A phenylalanine on a helix of the target, a YpoC family protein from Sporosarcina, offers its ring to several binder side chains at once. Around it lies a mostly helical site that mixes hydrophobic and charged residues. The binder is an 82-residue minibinder. All structures here are computed, and every verdict on binding comes from a prediction about the interface, never from a measurement.

Target sequence: MMSFHPSRENLESFQNDWIVLKGKLAIAFSEENQKKSDLMREAIGLYHSFISTFTRDVATSDDEGMDIRPLNAKERLRFIEEKMSGRFAFIQLDALFSEAMKKAASQLARIHR

Starting binder: MNEKIYNLLKELRKKLKEAGFDDASVDKVFNFFLEDGDYDDDELRFHLKMTRVFVKHDKNVSEKSKEEIYEIIKKIRELVDQ

This is the structural model for those sequences.
């Protein structure tokens, strides 16, 4: 079992993975490529991995609680999943990533002063 | 195309920026509705719902700005729901 911790390196890794996948999604939507929904499912999986890596319970004594989940994220993600063949869903997922990444960067800065 | 909705969306975009929301973030979503144009009513309703949620929960937006934004959202909802 490989343990992970929130870190600048892990944040950069997720940011790079999202940049690559976002590029593929932009092309797929502009070309009306039938892989749009598969790429969106992959991106949603990446989002969940990112959230689970950087969201931690407050009860951890040496590792202050971290919560990078965007406002209303569950409802927003449900709508994204329902509409994932549409460009609006892609825009909304990008917003979720951006909001969560800002929270991650901010909370890492607090912890690593 | 409903020109009233288009003009109200432009006004809403402007009011959100004046209230302090990030210009790039606001433009990204609003430009989908205003420029790219291939949206359905469910997407517009959801956008308006989330906009109201974000404005409601933003501690830096004045009550005056919230009320102005809510009124624009209400007008758009009324037109969409006709």
């Amino acid at each position: 079992m490989m343990s992970f911790h929130p870190s600048r390196e892990n944040l950069e890794s997720f940011q790079n993975d999202w940049i690559v996948l976002k590029g593929k999604l932009a092309i797929a939507f502009s070309e009306e490529n039938q892989k749009k929904s598969d790429l969106m499912r992959e991106a949603i999986g990446l989002y969940h991995s990112f959230i689970s890596t950087f969201t931690r319970d407050v009860a951890t004594s040496d590792d202050e609680g971290m919560d990078i989940r965007p406002l209303n994220a569950k409802e927003r993600l449900r709508f994204i999943e329902e509409k994932m063949s549409g460009r609006f869903a892609f825009i909304q997922l990008d917003a979720l990533f951006s909001e969560a990444m800002k929270k991650a960067a901010s909370q890492l800065a607090r912890i690593h002063r | 195309m409903n020109e009233k909705i288009y003009n109200l969306l432009k006004e809403l975009r402007k009011k959100l920026k004046e209230a302090g929301f990030d210009d790039a973030s606001v433009d990204k979503v609003f430009n989908f509705f205003l420029e790219d144009g291939d949206y359905d009513d469910d997407e517009l309703r959801f956008h308006l719902k989330m906009t109201r949620v974000f404005v409601k929960h933003d501690k830096n937006v004045s009550e005056k700005s919230k009320e102005e934004i809510y009124e624009i959202i209400k007008k758009i909802r009324e037109l969409v729901d006709q």

That ring is the target's Phe88. The binder's second helix meets it alongside Arg87, Ile91 and Asp94, while its third helix runs past Phe88, Lys83, Phe79, Arg76, Glu75 and Leu71. Each trial mutates the incumbent, the best binder so far.

Trial 1. Binder Phe46, on the third helix, lies against the target's Glu75, Arg76, Phe79 and Phe88. Does F46N make the binder less effective in the prediction?

Result: Yes, far less effective. The variant cannot be placed on the target with confidence. A small polar amide probably cannot fill the space between the target's rings and the long side chain of Arg76.

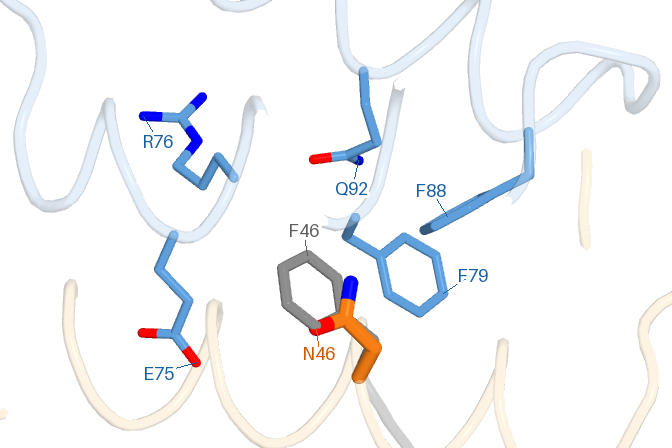
F46N, laid onto the earlier pose, by Glu75, Arg76, Phe79 and Phe88, with the old side chain gray, the new one orange and target residues blue. Throughout, dashed lines are the polar contacts of just the one model drawn; some don't hold up in repeat predictions, and the text doesn't count them.

Trial 2. Binder Glu43, a turn earlier, rests on the target's Phe79 and Phe88. Is E43N predicted to bind more strongly or more weakly than the incumbent?

Result: Far more weakly. Asn43 keeps Phe88 but lets go of Phe79, and binder Phe46 loses Glu75. Asparagine is shorter and uncharged, and the missing charge may matter near the target's Lys83.

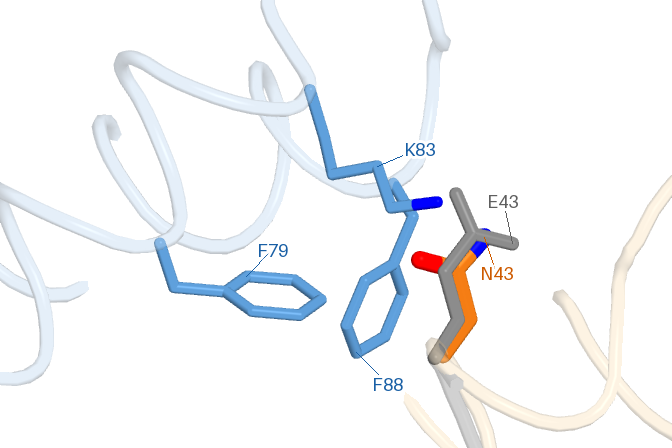
E43N beside the target's Phe79, Lys83 and Phe88.

Trial 3. Binder His47, also on the third helix, touches the target's Phe88. Can you say whether H47F raises predicted binding?

Result: It does, and H47F becomes the incumbent. Phe47 has the same partner, but a nonpolar ring probably suits Phe88 better than a polar imidazole. In this model binder Phe46 no longer touches Phe88, nor Lys28 the target's Ile91.

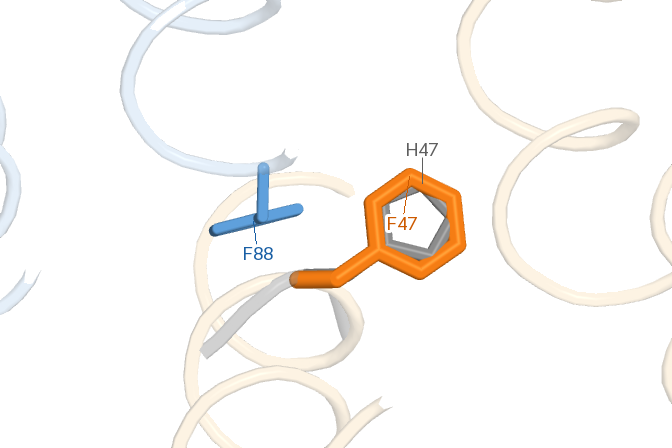
H47F beside the target's Phe88.

Trial 4. Binder Phe32, on the second helix, covers the target's Arg87, Phe88 and Ile91. Does F32Y leave the binder less effective, as modelled?

Result: No; it is about equally effective, and the incumbent stays. Tyr32 keeps the same partners. The ring seems to do the work, with the hydroxyl tolerated but adding nothing evident.

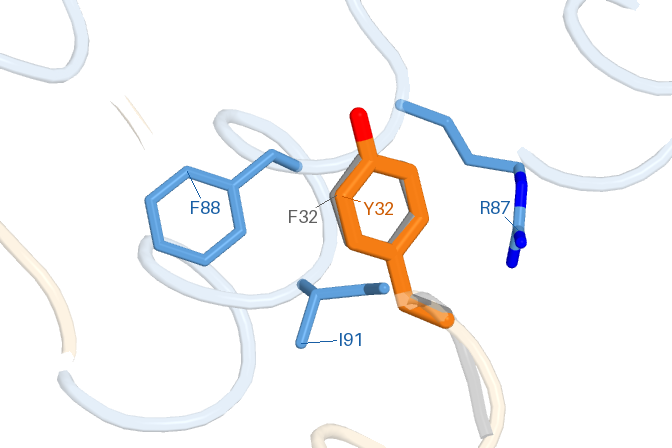
F32Y with the target's Arg87, Phe88 and Ile91.

Trial 5. Binder Glu43 is an acid lying on the target's Phe79 and Phe88. Is E43L a stronger or weaker predicted binder than the incumbent?

Result: Much weaker. Leu43 touches both rings, yet binder Asp42 loses its salt bridge to Lys83 and Phe46 loses Glu75. Hydrophobic contact alone appears insufficient here; the acid may help align this end of the helix.

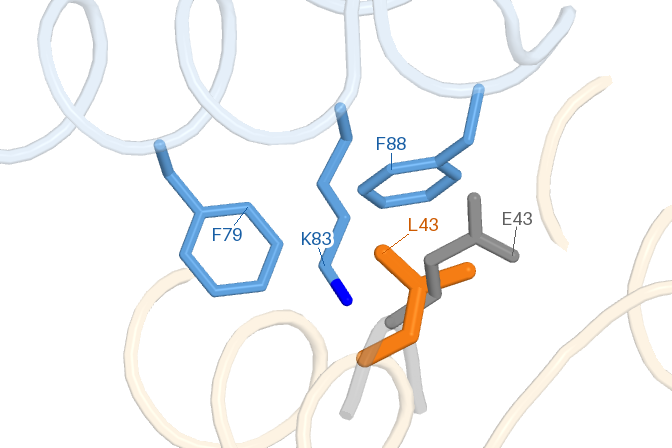
E43L among the target's Phe79, Lys83 and Phe88.

Trial 6. Binder Phe46 now touches the target's Glu75, Arg76 and Phe79, while Phe54, two turns along, leans on Leu71 and Arg76. Does F46Y/F54M raise computed binding?

Result: It doesn't; it lowers it sharply. Tyr46 gives up Glu75 and picks up Phe88 and Gln92, while Met54 finds no lasting partner. Either a shifted ring at 46 or a missing ring at 54 could be responsible.

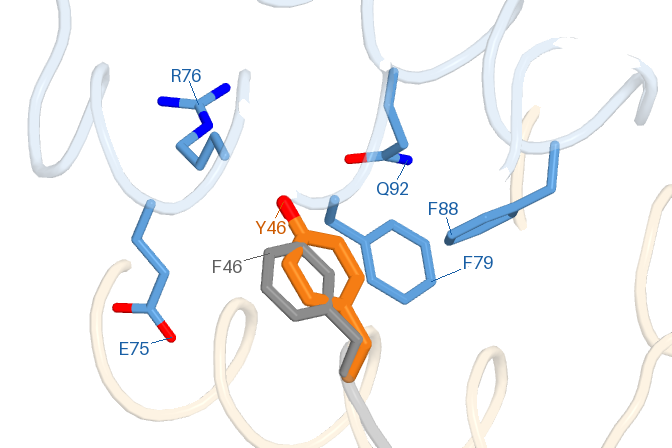
F46Y with the target's Glu75, Arg76, Phe79, Phe88 and Gln92.

Trial 7. Binder Phe47 sits on the target's Phe88, and Lys49, on the same helix, forms a salt bridge with Glu75. Is F47W/K49R expected to make the binder less effective?

Result: Yes, less effective. Both new residues keep their predecessors' contacts, while binder Lys28 regains Ile91 and Phe46 loses Glu75. The contacts explain little, though either bulkier side chain might disturb the fit.

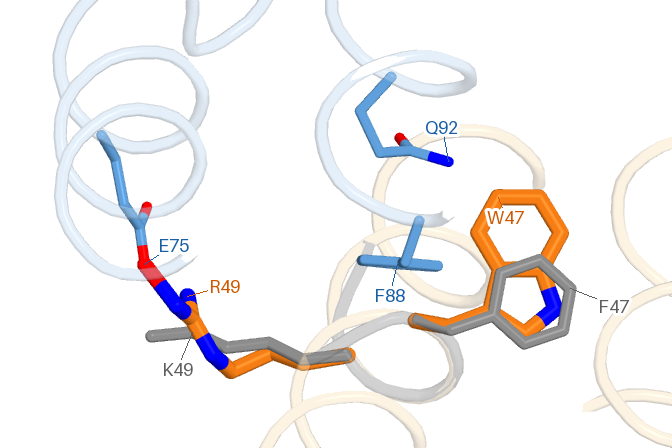
F47W/K49R near the target's Glu75, Phe88 and Gln92.

Trial 8. Binder Lys28, on the second helix, pairs with the target's Asp94, and Phe54 rests on Leu71 and Arg76. Is K28S/F54L stronger or weaker than the incumbent in predicted binding?

Result: Far weaker. Ser28 only grazes Ile91, with the salt bridge gone, and Leu54 merely brushes Leu71. Both ends of the interface probably loosen, but their shares of the loss cannot be separated.

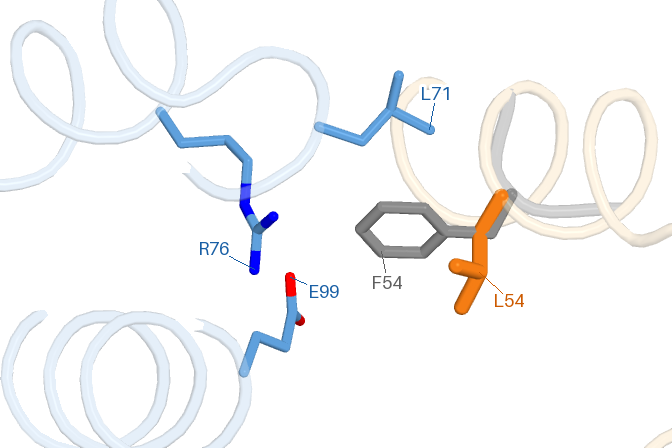
F54L near the target's Leu71, Arg76 and Glu99.

Trial 9. Binder Phe32 meets the target's Arg87, Phe88 and Ile91, and Lys49 bridges to Glu75. Can you tell whether F32Y/K49S raises modelled binding?

Result: It doesn't; it lowers it. Tyr32 holds the same partners, but Ser49 makes no consistent contact, and binder Phe46 loses Glu75. Since F32Y alone is about neutral, the likely cost is the lost salt bridge.

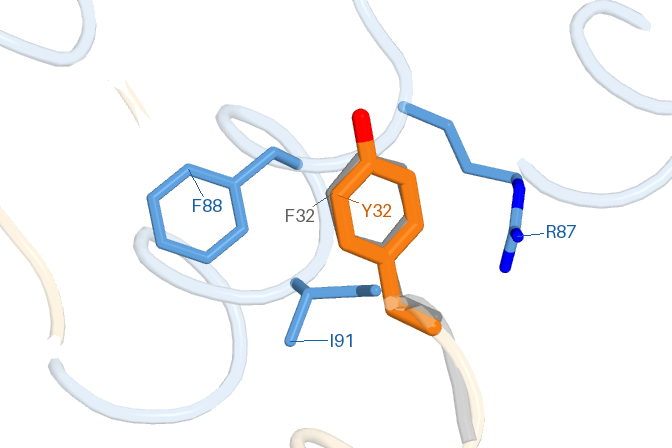
F32Y against the target's Arg87, Phe88 and Ile91.

Trial 10. Binder Phe46 contacts the target's Glu75, Arg76 and Phe79, and Phe54 contacts Leu71 and Arg76. Does F46L/F54Y render the binder less effective in the model?

Result: No; it is about as effective, so the incumbent remains. Leu46 touches Phe79 and Gln92. Tyr54 leaves Leu71, hydrogen bonds to Arg76 and Glu99, and also lies against Glu99. Binder Lys49 adds packing with Glu75, and Met50 with Asn72. These gains may offset the smaller residue at 46, though neither mutation is tested alone.

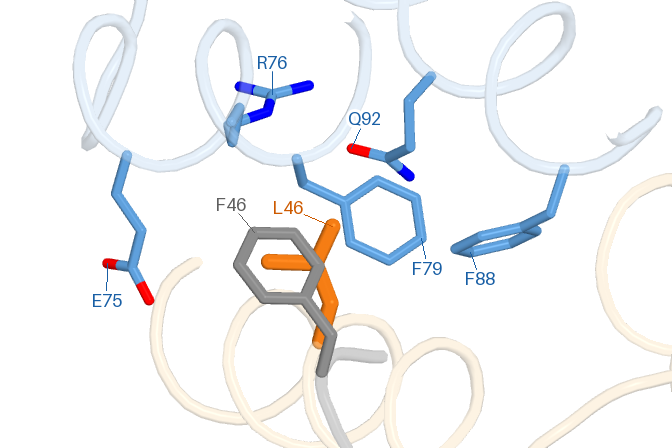
F46L with the target's Glu75, Arg76, Phe79, Phe88 and Gln92.

Trial 11. On the binder's third helix, Asp42 forms a salt bridge with the target's Lys83, and Met50 lies along Arg76. Is D42Y/M50Q predicted to be a stronger or weaker binder than the incumbent?

Result: Weaker. Tyr42 rests on Phe79 and Lys83 and hydrogen bonds to Glu82; Gln50 keeps Arg76 and hydrogen bonds to Asn72. Binder Val29 gains Phe88, Glu43 gains Lys83, and Phe46 trades Glu75 for Gln92. The added contacts perhaps fail to repay the lost charge pair or the loss of nonpolar methionine.

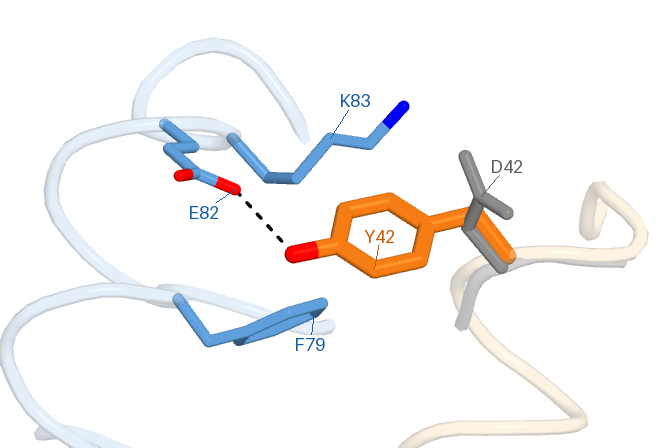
D42Y beside the target's Phe79, Glu82 and Lys83.

Trial 12. Binder Phe46 and Lys49 both meet the target's Glu75, the ring also touching Arg76 and Phe79. Does F46Y/K49E raise predicted binding?

Result: It doesn't; it lowers it greatly. Tyr46 again leaves Glu75 and adds Phe88 and Gln92, and binder Lys28 regains Ile91. Glu49 has no stable partner. An acid facing Glu75 plausibly turns attraction into repulsion, although the tyrosine may contribute too.

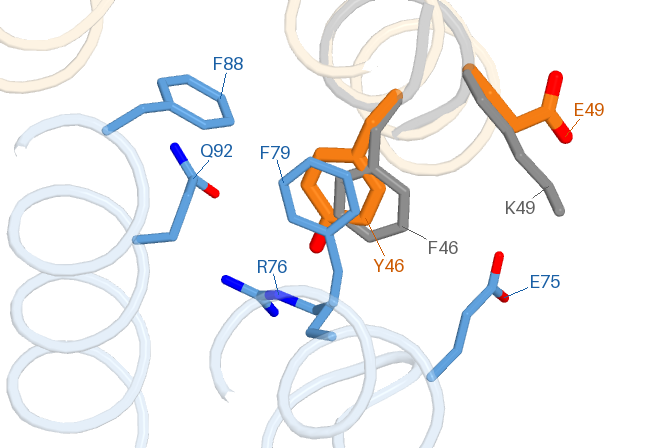
F46Y/K49E near the target's Glu75, Arg76, Phe79, Phe88 and Gln92.

Trial 13. Binder Val29, on the second helix, touches the target's Ile91, while Thr51, on the third, has no regular contact. Does V29Q/T51S reduce the binder's predicted effectiveness?

Result: No, it is more effective, and both mutations join H47F in the incumbent. Gln29 hydrogen bonds to Gln92, and Ser51 remains without a partner. Binder Phe54 gains Glu99, and Phe46 touches Phe88 again. The longer polar side chain at 29 is a plausible explanation, but an indirect effect of Ser51 cannot be excluded.

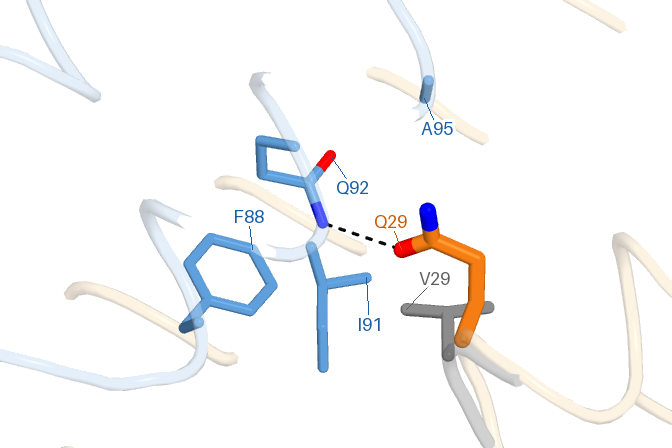
V29Q among the target's Phe88, Ile91, Gln92 and Ala95.

Trial 14. Binder Glu43 and Phe46 share the target's Phe79 and Phe88, with Phe46 also reaching Glu75 and Arg76. Is E43H/F46T a stronger or weaker binder than the incumbent, as computed?

Result: Far weaker. No reliable binding pose emerges. Removing both the acid and the large hydrophobic side chain probably undoes the middle of the interface, in keeping with the single mutations at these positions.

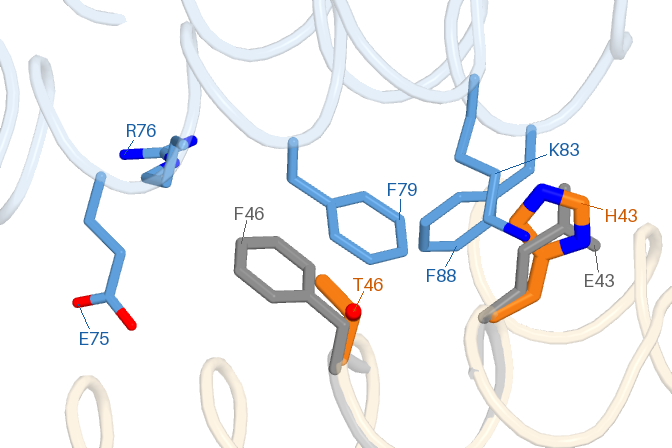
E43H/F46T, laid onto the earlier pose, by the target's Glu75, Arg76, Phe79, Lys83 and Phe88.

Trial 15. Binder Glu43 lies against the target's aromatic pair, Phe79 and Phe88. Can you say whether E43Y raises predicted binding?

Result: It doesn't; it lowers it steeply. Tyr43 touches both rings and Lys83, but binder Phe32 loses Arg87, and Phe46 swaps Glu75 for Gln92. Asparagine, leucine and tyrosine differ widely yet all lack a negative charge. That suggests the charge matters, even though Glu43 shows no salt bridge of its own.

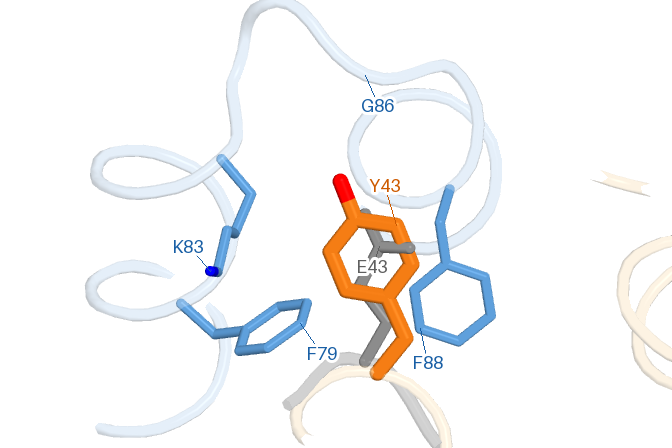
E43Y with the target's Phe79, Lys83 and Phe88.

Trial 16. Binder Asp42 pairs with the target's Lys83, and Phe46 sits among Glu75, Arg76, Phe79 and Phe88. Is D42W/F46Y predicted to render the binder less effective?

Result: Yes, less effective. Trp42 lies against Glu82 and Lys83 with no salt bridge, Tyr46 exchanges Glu75 for Gln92, and binder Glu43 gains Lys83. The lost charge or the added hydroxyl could each be the cause.

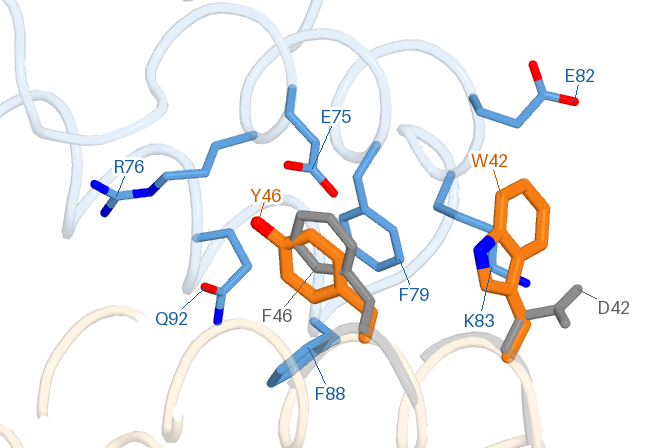
D42W/F46Y near the target's Glu75, Arg76, Phe79, Glu82, Lys83, Phe88 and Gln92.

The overall best is V29Q/H47F/T51S, from trial 13. It is predicted to bind far better than the start, and its interface is modelled with confidence.

Final binder: MNEKIYNLLKELRKKLKEAGFDDASVDKQFNFFLEDGDYDDDELRFFLKMSRVFVKHDKNVSEKSKEEIYEIIKKIRELVDQ

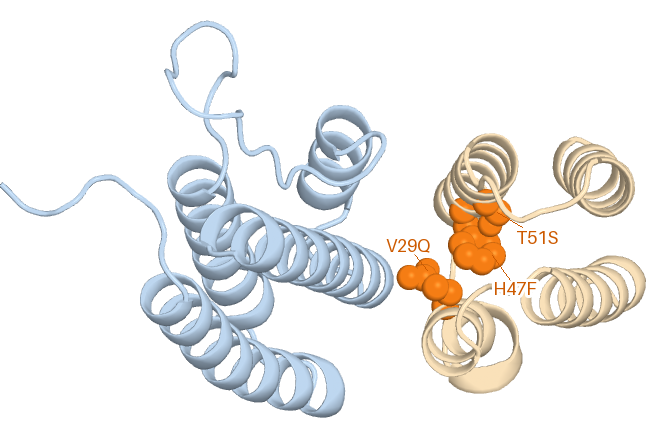
The whole final complex, with the target pale blue, the binder pale orange and side chains that differ from the start as orange spheres.

What, then, does this target want? The predictions favor binder rings around its Phe88: phenylalanine at 47 over histidine, phenylalanine or tyrosine at 32, and the untested Phe33. Position 46 wants a large hydrophobic side chain against Phe79, with phenylalanine the best supported. Position 54 seems to want a ring near Arg76, and glutamate at 43 outperforms every replacement tried.

Around this core, the predictions favor complementary charges: binder Lys49 for Glu75 and, on less direct evidence, Lys28 for Asp94 and Asp42 for Lys83, which the untested Asp40 also meets. Gln29, reaching the target's Gln92, is favored in company with Ser51.

The predictions argue against small polar residues at 46, removing the acid at 43, and serine or glutamate at 49. Tyrosine at 46, aromatics at 42, tryptophan at 47 and nonaromatic residues at 54 also fare poorly, though only ever tested in pairs. Extra contacts are no assurance of better predicted binding here, especially when they come at the cost of a charge.